# Fitting a helical minibinder to the mycofactocin system transcriptional regulator

A surface that mixes oily side chains with charged ones poses an awkward chemical problem. A binder has to cover the nonpolar parts closely, yet any polar group it strips of water needs a new partner. The target here, the mycofactocin system transcriptional regulator from Mycobacteriales, presents such a surface, built mostly from helices.

Target sequence: MARSGSNTPRRIGRRPSTTRDRISNIAIALFGDHGFEETSVDQIAEAAGIARRTFFRYFPSKNAVPWGDFDLHLANMREQLAELPADIPLAEGLAEALLEFNSFPADVAALHRQRMEIILKAPALQAYSMVMYNGWREVIAEYVAARLGLSPSDHLPRTVGWTVLGVALSAYELWLDDESLELATLLRAGSDTLSRGLAALPSDHPPNSVADQDLSTCG

The starting binder has 66 residues and two helices: DDDDDDDDDRRQLRRYLDEIGRYFDIMLDAARSGGGMTPEEFRTLRDLFIDANAKFLEVADRLADR

In silico complex, binder last:
């Protein structure tokens, strides 16, 4: 939920948002005030000005709410990656995806911190979040596979997806623990180190492995 | 810095990468099956996943500095 899908240079002051994202933002404030477990669907629906039945048209459960319109955000990420120049280093494409997906306007920065605190810390969300992380990881694996002429299910694209996710989660944990840190700085540092590590991996495989592809050149 | 140390570090990179994948797959399988793992167990595995990732990056930094 790091991204609302708006990054245009014009008319940024009033960002478009979906109904799912608006309900999610209202719910995040309630969760912050009252606790995730202590906030009911009825309370969210009342605050959003909708019926309980209407809430369930947007979200299958309370657990989905902190993620907002996550499928749309993943679709936007896929589109962004597809629009990147084919000749930039692979690692730069990965860093741009990571940074852009986790980029947010200043007027929602506090809400985003609250959102991620709930997602990472609420006990009820631990299992649910794995499905969302996997969806995000798959977008990364698809990009890597397309750039390298591989299948997203091949070891290398899957592996890159796992490690980029790990960089993101580690950055958020540090960021949430220390308000003096900048999320973008943490994400960039982790991404740079990841690029170097992947380039250093030994390989027994023929061409198209990380070591043979010189990921640092693409990265 | 010894060539044997570089070879050990490269083996460690592969081991941590395998651990990262295993922890992720365990968590995802448990989440999709809909039960059997407590929130505390998920959090423990997530911490192990994050720790393995951090160790991978630490070894990667050592090799890149050479």
């Amino acid at each position: 939920m790091a991204r609302s899908g708006s990054n245009t240079p014009r008319r940024i002051g009033r960002r478009p948002s979906t109904t799912r994202d608006r309900i999610s933002n209202i719910a995040i404030a309630l969760f912050g005030d009252h606790g995730f477990e202590e906030t009911s669907v009825d309370q969210i629906a009342e605050a959003a000005g909708i019926a309980r039945r209407t809430f369930f048209r947007y979200f299958p459960s309370k657990n989905a709410v902190p993620w907002g319109d996550f499928d749309l955000h993943l679709a936007n990420m896929r589109e962004q990656l597809a629009e990147l120049p084919a000749d930039i280093p692979l690692a730069e494409g990965l860093a741009e995806a990571l940074l852009e997906f986790n980029s947010f306007p200043a007027d929602v920065a506090a809400l985003h911190r609250q959102r991620m605190e709930i997602i990472l810390k609420a006990p009820a969300l631990q299992a649910y979040s794995m499905v969302m992380y996997n969806g995000w990881r798959e977008v990364i694996a698809e990009y890597v596979a397309a750039r390298l002429g591989l299948s997203p299910s091949d070891h290398l694209p899957r592996t890159v997806g796992w490690t980029v996710l790990g960089v993101a989660l580690s950055a958020y944990e540090l960021w949430l623990d220390d308000e003096s840190l900048e999320l973008a700085t943490l994400l960039r540092a982790g991404s740079d180190t990841l690029s170097r590590g992947l380039a250093a991996l030994p390989s027994d495989h023929p061409p198209n492995s990380v070591a043979d592809q010189d990921l640092s050149t693409c990265g | 810095d010894d060539d044997d140390d570089d070879d050990d570090d490269r083996r460690q990179l592969r081991r941590y990468l395998d651990e990262i994948g295993r922890y992720f797959d365990i968590m995802l399988d448990a989440a999709r099956s809909g039960g059997g793992m407590t929130p505390e167990e998920f959090r423990t595995l997530r911490d192990l996943f994050i720790d393995a990732n951090a160790k991978f990056l630490e070894v990667a930094d050592r090799l890149a500095d050479r």

The structures are computed rather than measured, as is every verdict on whether binding rises, falls or holds. Each design is compared with its parent, the best design up to that point. Mutations are always in the binder.

## Glutamate in place of Phe49

Is the design with glutamate in place of Phe49 worse at binding than the parent? Yes, it is predicted to be far worse.

Phe49, on the binder's second helix, lies against the target's Leu165, Gly166 and Leu169. With glutamate there, no reliable bound arrangement emerges. The likely trouble is that this nonpolar patch loses a well-fitting ring and has nothing to offer a buried charge.

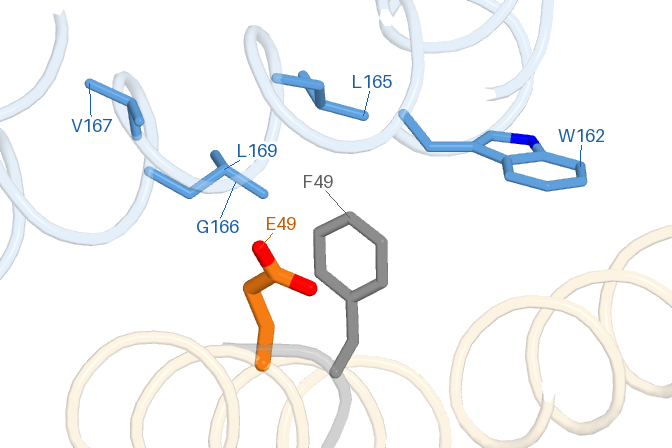
Glutamate (orange) in place of Phe49 (gray), overlaid on the parent's pose, with target residues including Leu165, Gly166 and Leu169 in blue. Only one of the repeated predictions is pictured each time, with dashes for its possible hydrogen bonds; a bond that most other predictions lack is treated as absent in the text.

## Phenylalanine in place of Arg43

Does phenylalanine in place of Arg43 help or hurt? It helps, with a large predicted gain.

The arginine, on the second helix, only grazes the target's Lys121 and Gln126. Phenylalanine settles against both and also reaches Pro123. A ring probably suits the hydrocarbon parts of proline and lysine, and it removes a positive charge near that lysine. This design becomes the parent.

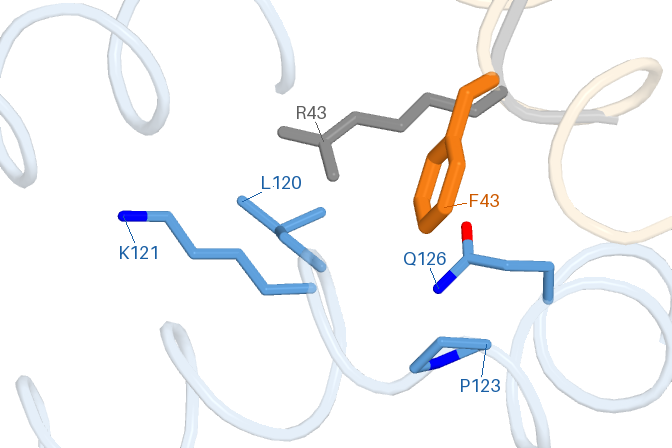
Phenylalanine in place of Arg43, beside target Lys121, Pro123 and Gln126.

## Asparagine in place of Ala54, alanine in place of Leu63

Would a design with asparagine in place of Ala54 and alanine in place of Leu63 be preferred over the parent? Yes, it is expected to bind better.

Both sit on the second helix. Ala54 has no lasting contact, whereas asparagine hydrogen-bonds to the target's Ser170. Position 63 just brushes target Ala200 with either side chain. The new bond is a plausible explanation, though neither mutation is tested alone. Both carry forward.

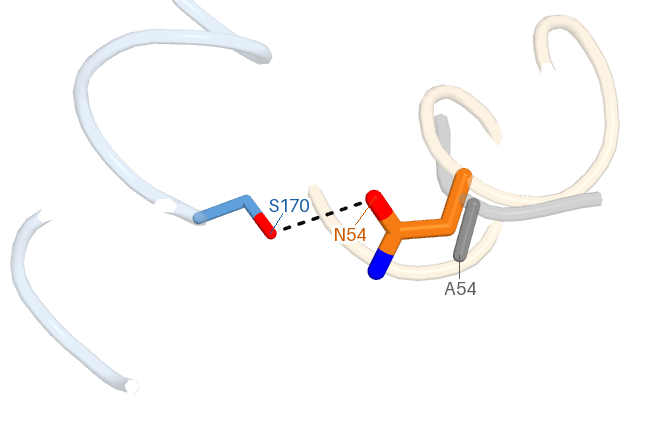
Asparagine in place of Ala54, beside target Ser170.

## Arginine in place of Met27, glutamine in place of Phe43

Arginine in place of Met27 and glutamine in place of Phe43: keep or toss? Toss, since predicted binding worsens sharply.

In the parent, Met27 on the first helix rests on the target's Met130, while Phe43 covers target Lys121, Pro123 and Gln126. The new design cannot be placed with confidence. Turning these nonpolar side chains polar probably undermines the packing, but the blame cannot be divided.

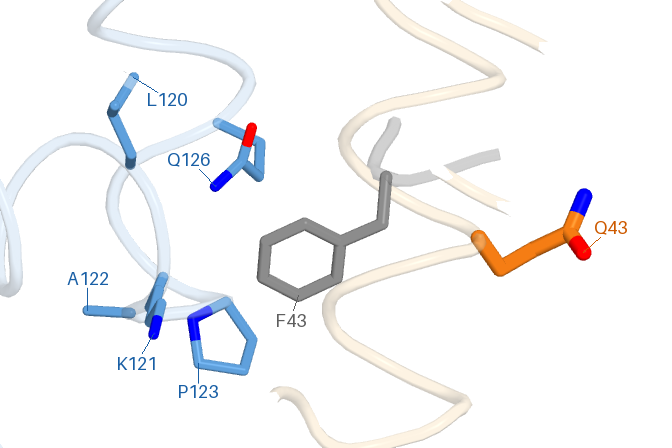
Glutamine in place of Phe43, with target Lys121, Pro123 and Gln126.

## Glutamate in place of Asp7, tyrosine in place of Pro39

Would glutamate in place of Asp7 and tyrosine in place of Pro39 make binding weaker or stronger? Much weaker, by prediction.

Position 7, on the first helix, has no steady contact before or after. Tyrosine, early in the second helix, meets the target's Pro123 as proline does, and binder Phe56 even gains contact with target Thr163. The contacts do not explain the loss.

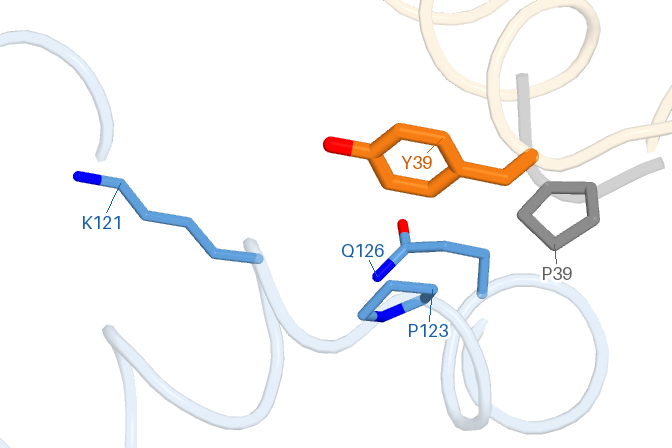
Tyrosine in place of Pro39, near target Lys121, Pro123 and Gln126.

## Arginine in place of Leu28, tryptophan in place of Arg46

Is a design with arginine in place of Leu28 and tryptophan in place of Arg46 worse at binding than the parent? Yes, it is computed to be far worse.

Leu28, on the first helix, touches the target's Met130 and Asn134. Arg46, on the second, leans on target Leu120 and hydrogen-bonds to its backbone and to Gln126. The mutated binder finds no convincing placement. Tryptophan probably cannot reproduce those bonds, and a charge beside Met130 may add to the cost.

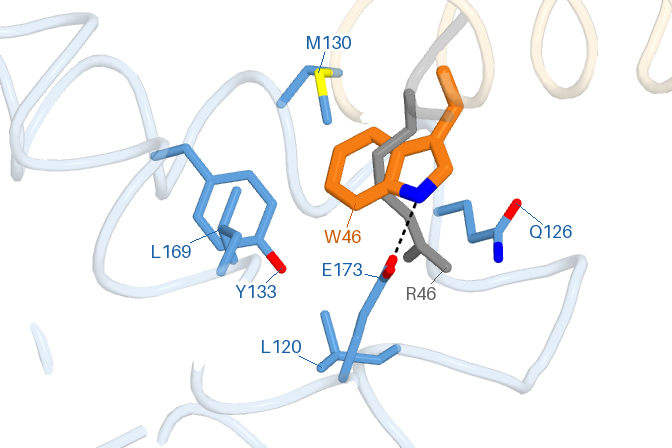
Tryptophan in place of Arg46, with target residues including Leu120, Gln126 and Glu173.

## Glycine in place of Phe24, glutamate in place of Asp25

Do glycine in place of Phe24 and glutamate in place of Asp25 help or hurt? They help predicted binding.

That is surprising, because Phe24 on the first helix contacts the target's Met130, Tyr133, Asn134, Arg137, Trp162 and Leu165, while glycine only skims Met130 and Trp162. Glutamate, however, keeps aspartate's salt bridge to target Arg158 and adds packing and a hydrogen bond with Trp162.

Elsewhere, binder Ile20, Leu28 and Phe56 pick up target Thr163, Trp162 and Leu194 respectively, while binder Ala31 loses Met130. Removing the ring may let the helices settle differently, but the gain belongs to the pair, and both carry forward.

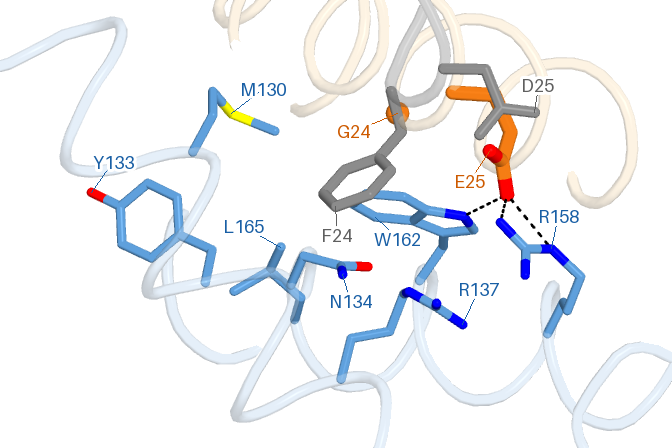
Glycine in place of Phe24 and glutamate in place of Asp25, near target Met130, Arg158 and Trp162.

## Glutamine in place of Leu28, tryptophan in place of Phe49, serine in place of Asn53

Would glutamine in place of Leu28, tryptophan in place of Phe49 and serine in place of Asn53 be preferred for engaging the target? No, the parent is predicted to bind far better.

Glutamine and tryptophan keep their predecessors' neighbors and add hydrogen bonds, to target Arg137 and the Trp162 backbone respectively. Serine loses asparagine's bond to the backbone of target Gly166. Binder Glu25 also stops packing against Trp162, and binder Ile50 leaves target Glu173. The larger ring may disturb the fit, though any of these mutations could contribute.

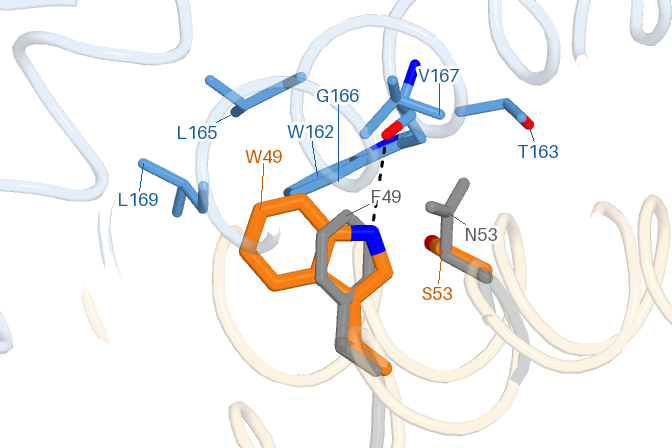
Tryptophan in place of Phe49 and serine in place of Asn53, near target Trp162, Gly166 and Leu169.

## Arginine in place of Phe49, leucine in place of Phe56

Arginine in place of Phe49 and leucine in place of Phe56: keep or toss? Toss, as modelled binding falls steeply.

Arginine retains the target's Trp162 but gives up Leu165, Gly166 and Leu169. Further along the second helix, Phe56 lies on target Leu194 and Gly197, whereas leucine scarcely reaches Thr163 and Leu194. Other contacts slip too, including binder Asp61's hydrogen bond to target Thr193. Flat rings may suit these spots because glycine leaves the target's helix backbone exposed.

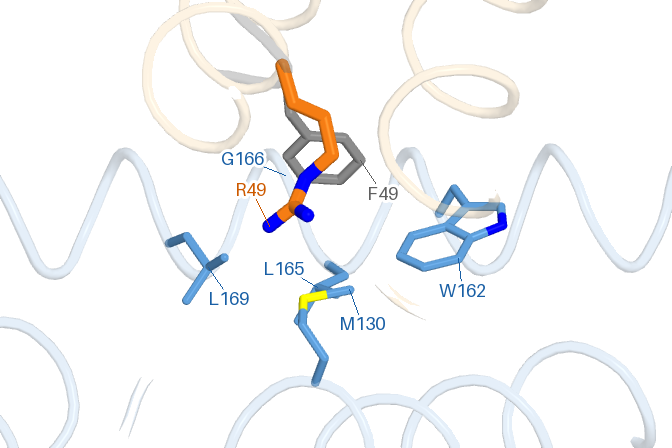
Arginine in place of Phe49, with target Trp162, Leu165, Gly166 and Leu169.

## Arginine in place of Leu13, glutamine in place of Arg32, methionine in place of Phe49

Would arginine in place of Leu13, glutamine in place of Arg32 and methionine in place of Phe49 make binding weaker or stronger? Far weaker is the prediction.

On the first helix, position 13 trades packing against target Leu201 for a hydrogen bond to the Ala200 backbone, and position 32 stays marginal. Binder Leu17 takes up Leu201. Methionine keeps only target Trp162, which hints that position 49 needs a particular shape as well as oiliness, although its effect is not isolated.

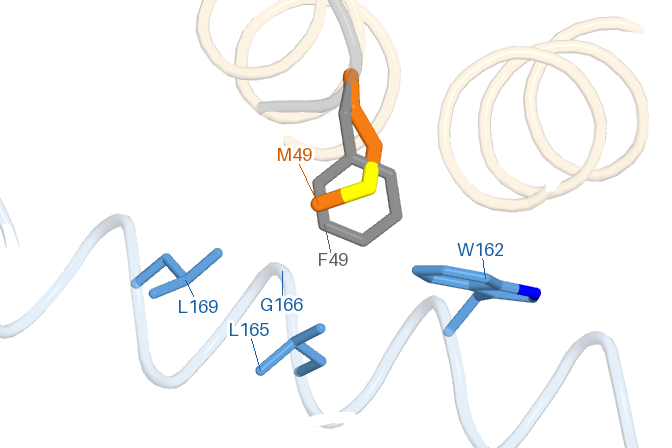
Methionine in place of Phe49, with target Trp162, Leu165, Gly166 and Leu169.

## Glycine in place of Leu28

Is the design with glycine in place of Leu28 worse at binding than the parent? Yes, it is expected to be worse.

Leucine spans the target's Asn134 and Trp162, while glycine hardly meets Trp162. Binder Ala31 shifts from target Ala127 to Met130. Lost packing probably accounts for the decline, perhaps along with glycine's tendency to loosen a helix.

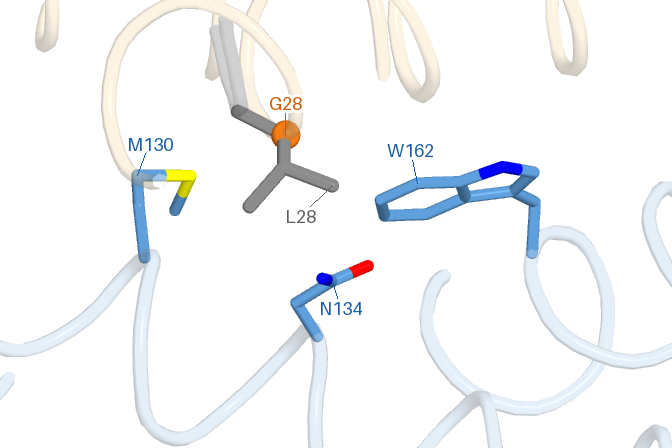
Glycine in place of Leu28, near target Met130, Asn134 and Trp162.

## Phenylalanine in place of Leu28, histidine in place of Phe43, serine in place of Leu57

Do phenylalanine in place of Leu28, histidine in place of Phe43 and serine in place of Leu57 help or hurt? They hurt predicted binding badly.

Position 28 keeps its partners, but histidine makes no steady contact. Serine, on the second helix, holds target Thr193 and loses Leu194. Binder Arg46 also lets go of target Leu120 and Gln126. The damage plausibly comes from loosening separate stretches of the second helix at once.

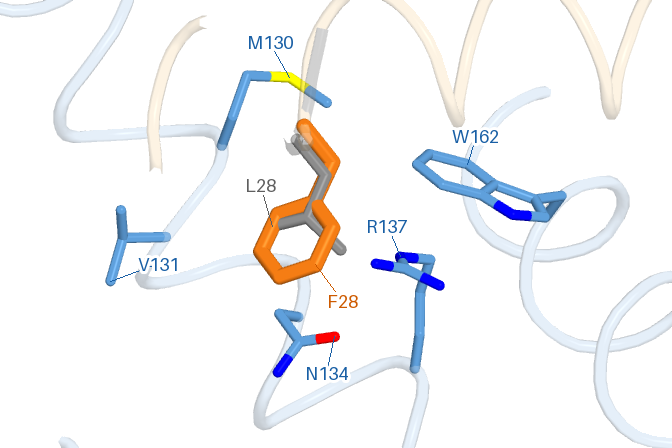
Phenylalanine in place of Leu28, with target residues including Asn134 and Trp162.

## Valine in place of Leu13, leucine in place of Pro39 and Phe56

Would a design with valine in place of Leu13 and leucine in place of both Pro39 and Phe56 be preferred? No, the parent's computed binding is far better.

In the parent, Leu13 meets target Leu201, Pro39 meets target Pro123, and Phe56 covers target Leu194 and Gly197. No trustworthy complex emerges after the changes. All the replacements are nonpolar, so altered size and shape are the likelier problem.

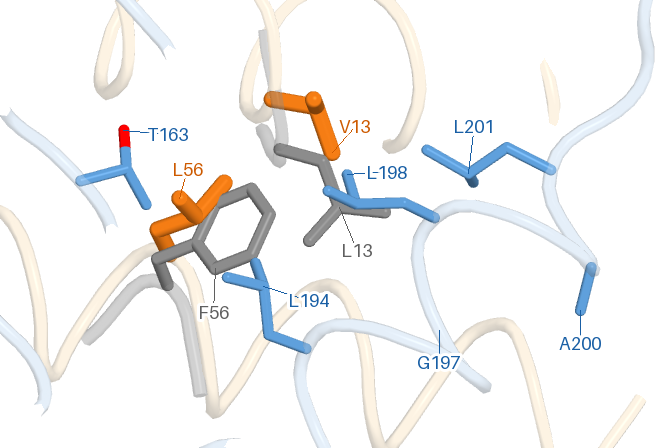
Leucine in place of Phe56 and valine in place of Leu13, with target Leu194, Gly197 and Leu201.

## Tyrosine in place of Ile50

Tyrosine in place of Ile50: keep or toss? Either, since predicted binding is about the same.

Ile50, on the second helix, contacts the target's Leu169, Ser170 and Glu173. Tyrosine drops Ser170 but hydrogen-bonds to Glu173. Binder Asn53 gains a bond to the target's Thr163 backbone, while binder Arg46 and Phe49 lose packing against Leu120 and Leu165 respectively. Gains and losses seem to cancel, and the parent keeps isoleucine.

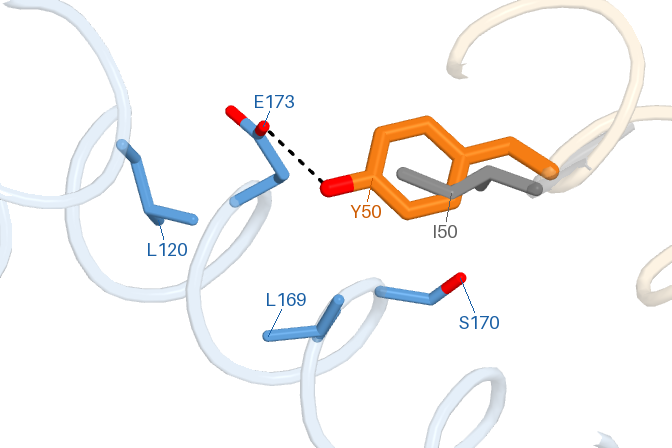
Tyrosine in place of Ile50, near target Leu169, Ser170 and Glu173.

## Arginine in place of Ala60

Would arginine in place of Ala60 make binding weaker or stronger? Much weaker, the prediction says.

Alanine, late in the second helix, lightly touches the target's Thr193 and Gly197. Arginine presses against both and against target Arg196, hydrogen-bonding to that residue's backbone. It also brings its positive charge close to that of Arg196. Repulsion, perhaps with crowding, appears to outweigh the added contact.

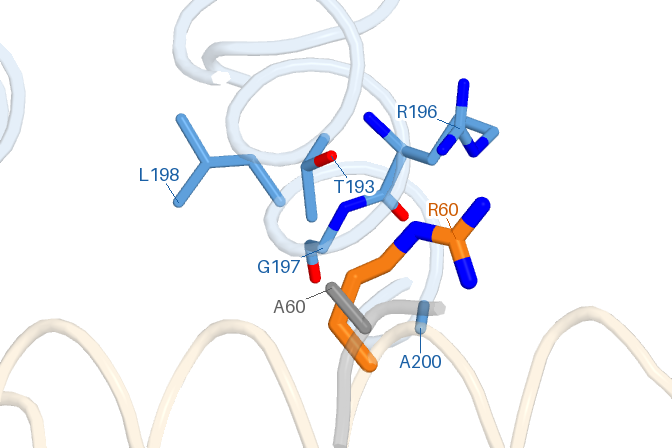
Arginine in place of Ala60, near target Thr193, Arg196 and Gly197.

## Alanine in place of Asp6, valine in place of Gly21, arginine in place of Asp47

Is a design with alanine in place of Asp6, valine in place of Gly21 and arginine in place of Asp47 worse at binding than the parent? No, it is predicted to be better.

On the first helix, position 6 has no steady contact either way. Gly21 just grazes target Trp162, while valine nestles against it and Thr159. On the second helix, Asp47 sits near the like-charged target Glu173, with which arginine forms a salt bridge. Fuller packing and matched charges may both contribute. All three mutations carry forward.

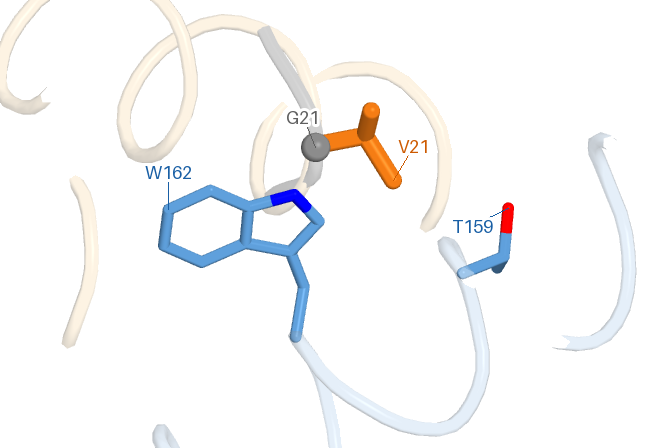
Valine in place of Gly21, beside target Thr159 and Trp162.

## Tyrosine in place of Phe42, alanine in place of Asp65

Do tyrosine in place of Phe42 and alanine in place of Asp65 help or hurt? Neither, as modelled binding is roughly unchanged.

Both are on the second helix. Tyrosine covers the target's Gln126, Ala127 and Met130 just as phenylalanine does, so its hydroxyl seems tolerated. Position 65 has no lasting contact in either form. The parent is retained.

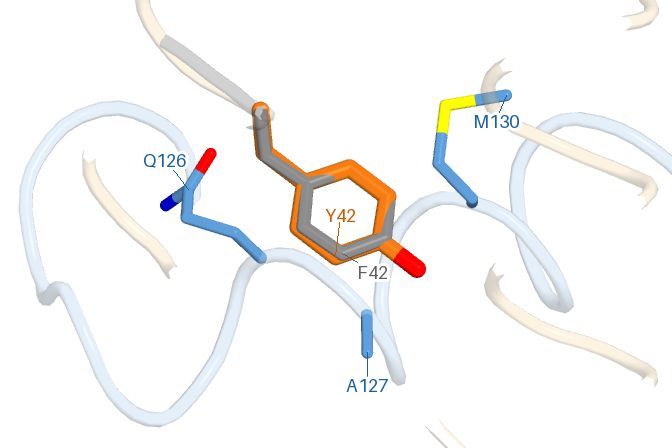
Tyrosine in place of Phe42, beside target Gln126, Ala127 and Met130.

## What this target wants from a binder

The best design carries Ala6, Val21, Gly24, Glu25, Phe43, Arg47, Asn54 and Ala63. It is predicted to bind far better than the start, with a confidently modelled interface.

Its sequence: DDDDDADDDRRQLRRYLDEIVRYGEIMLDAARSGGGMTPEEFFTLRRLFIDANNKFLEVADRAADR

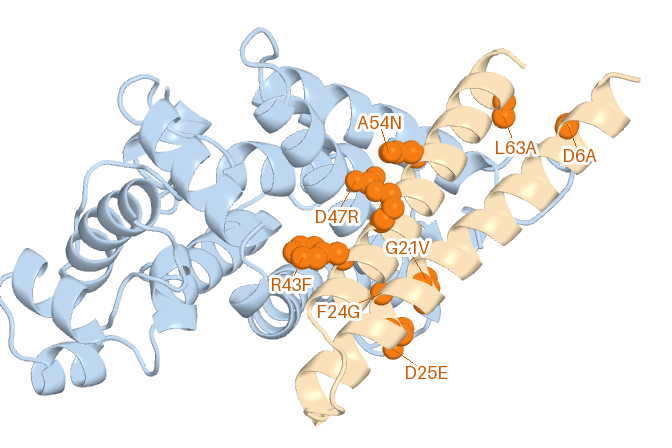
The final complex, with the target pale blue, the binder pale orange and side chains that differ from the start as orange spheres.

The predictions favor a nonpolar face on the binder's second helix: Phe43 against target Lys121 and Pro123, Phe49 over target Gly166 and its neighboring leucines, and Phe56 and Leu57 around target Leu194. Phe43 and Phe49 have the clearest support, from single mutations. Tyrosine appears acceptable at binder positions 42 and 50. On the first helix, the favored arrangement gathers Val21, Glu25 and Leu28 around target Trp162, with glycine at position 24.

Around that core, the predictions favor polar side chains with partners. Binder Glu25, Arg47 and Asp61 pair with target Arg158, Glu173 and Arg196 respectively. Binder Arg46 hydrogen-bonds to target Leu120 and Gln126, and binder Asn54 to target Ser170.

They disfavor charge at position 49, arginine at position 60 beside target Arg196, and removal of the Leu28 side chain. Every design that replaces Leu13, Pro39 or Phe56 also fares poorly, though always alongside other mutations. Extra contacts alone do not ensure better predicted binding here: shape and charge seem to need to match as well.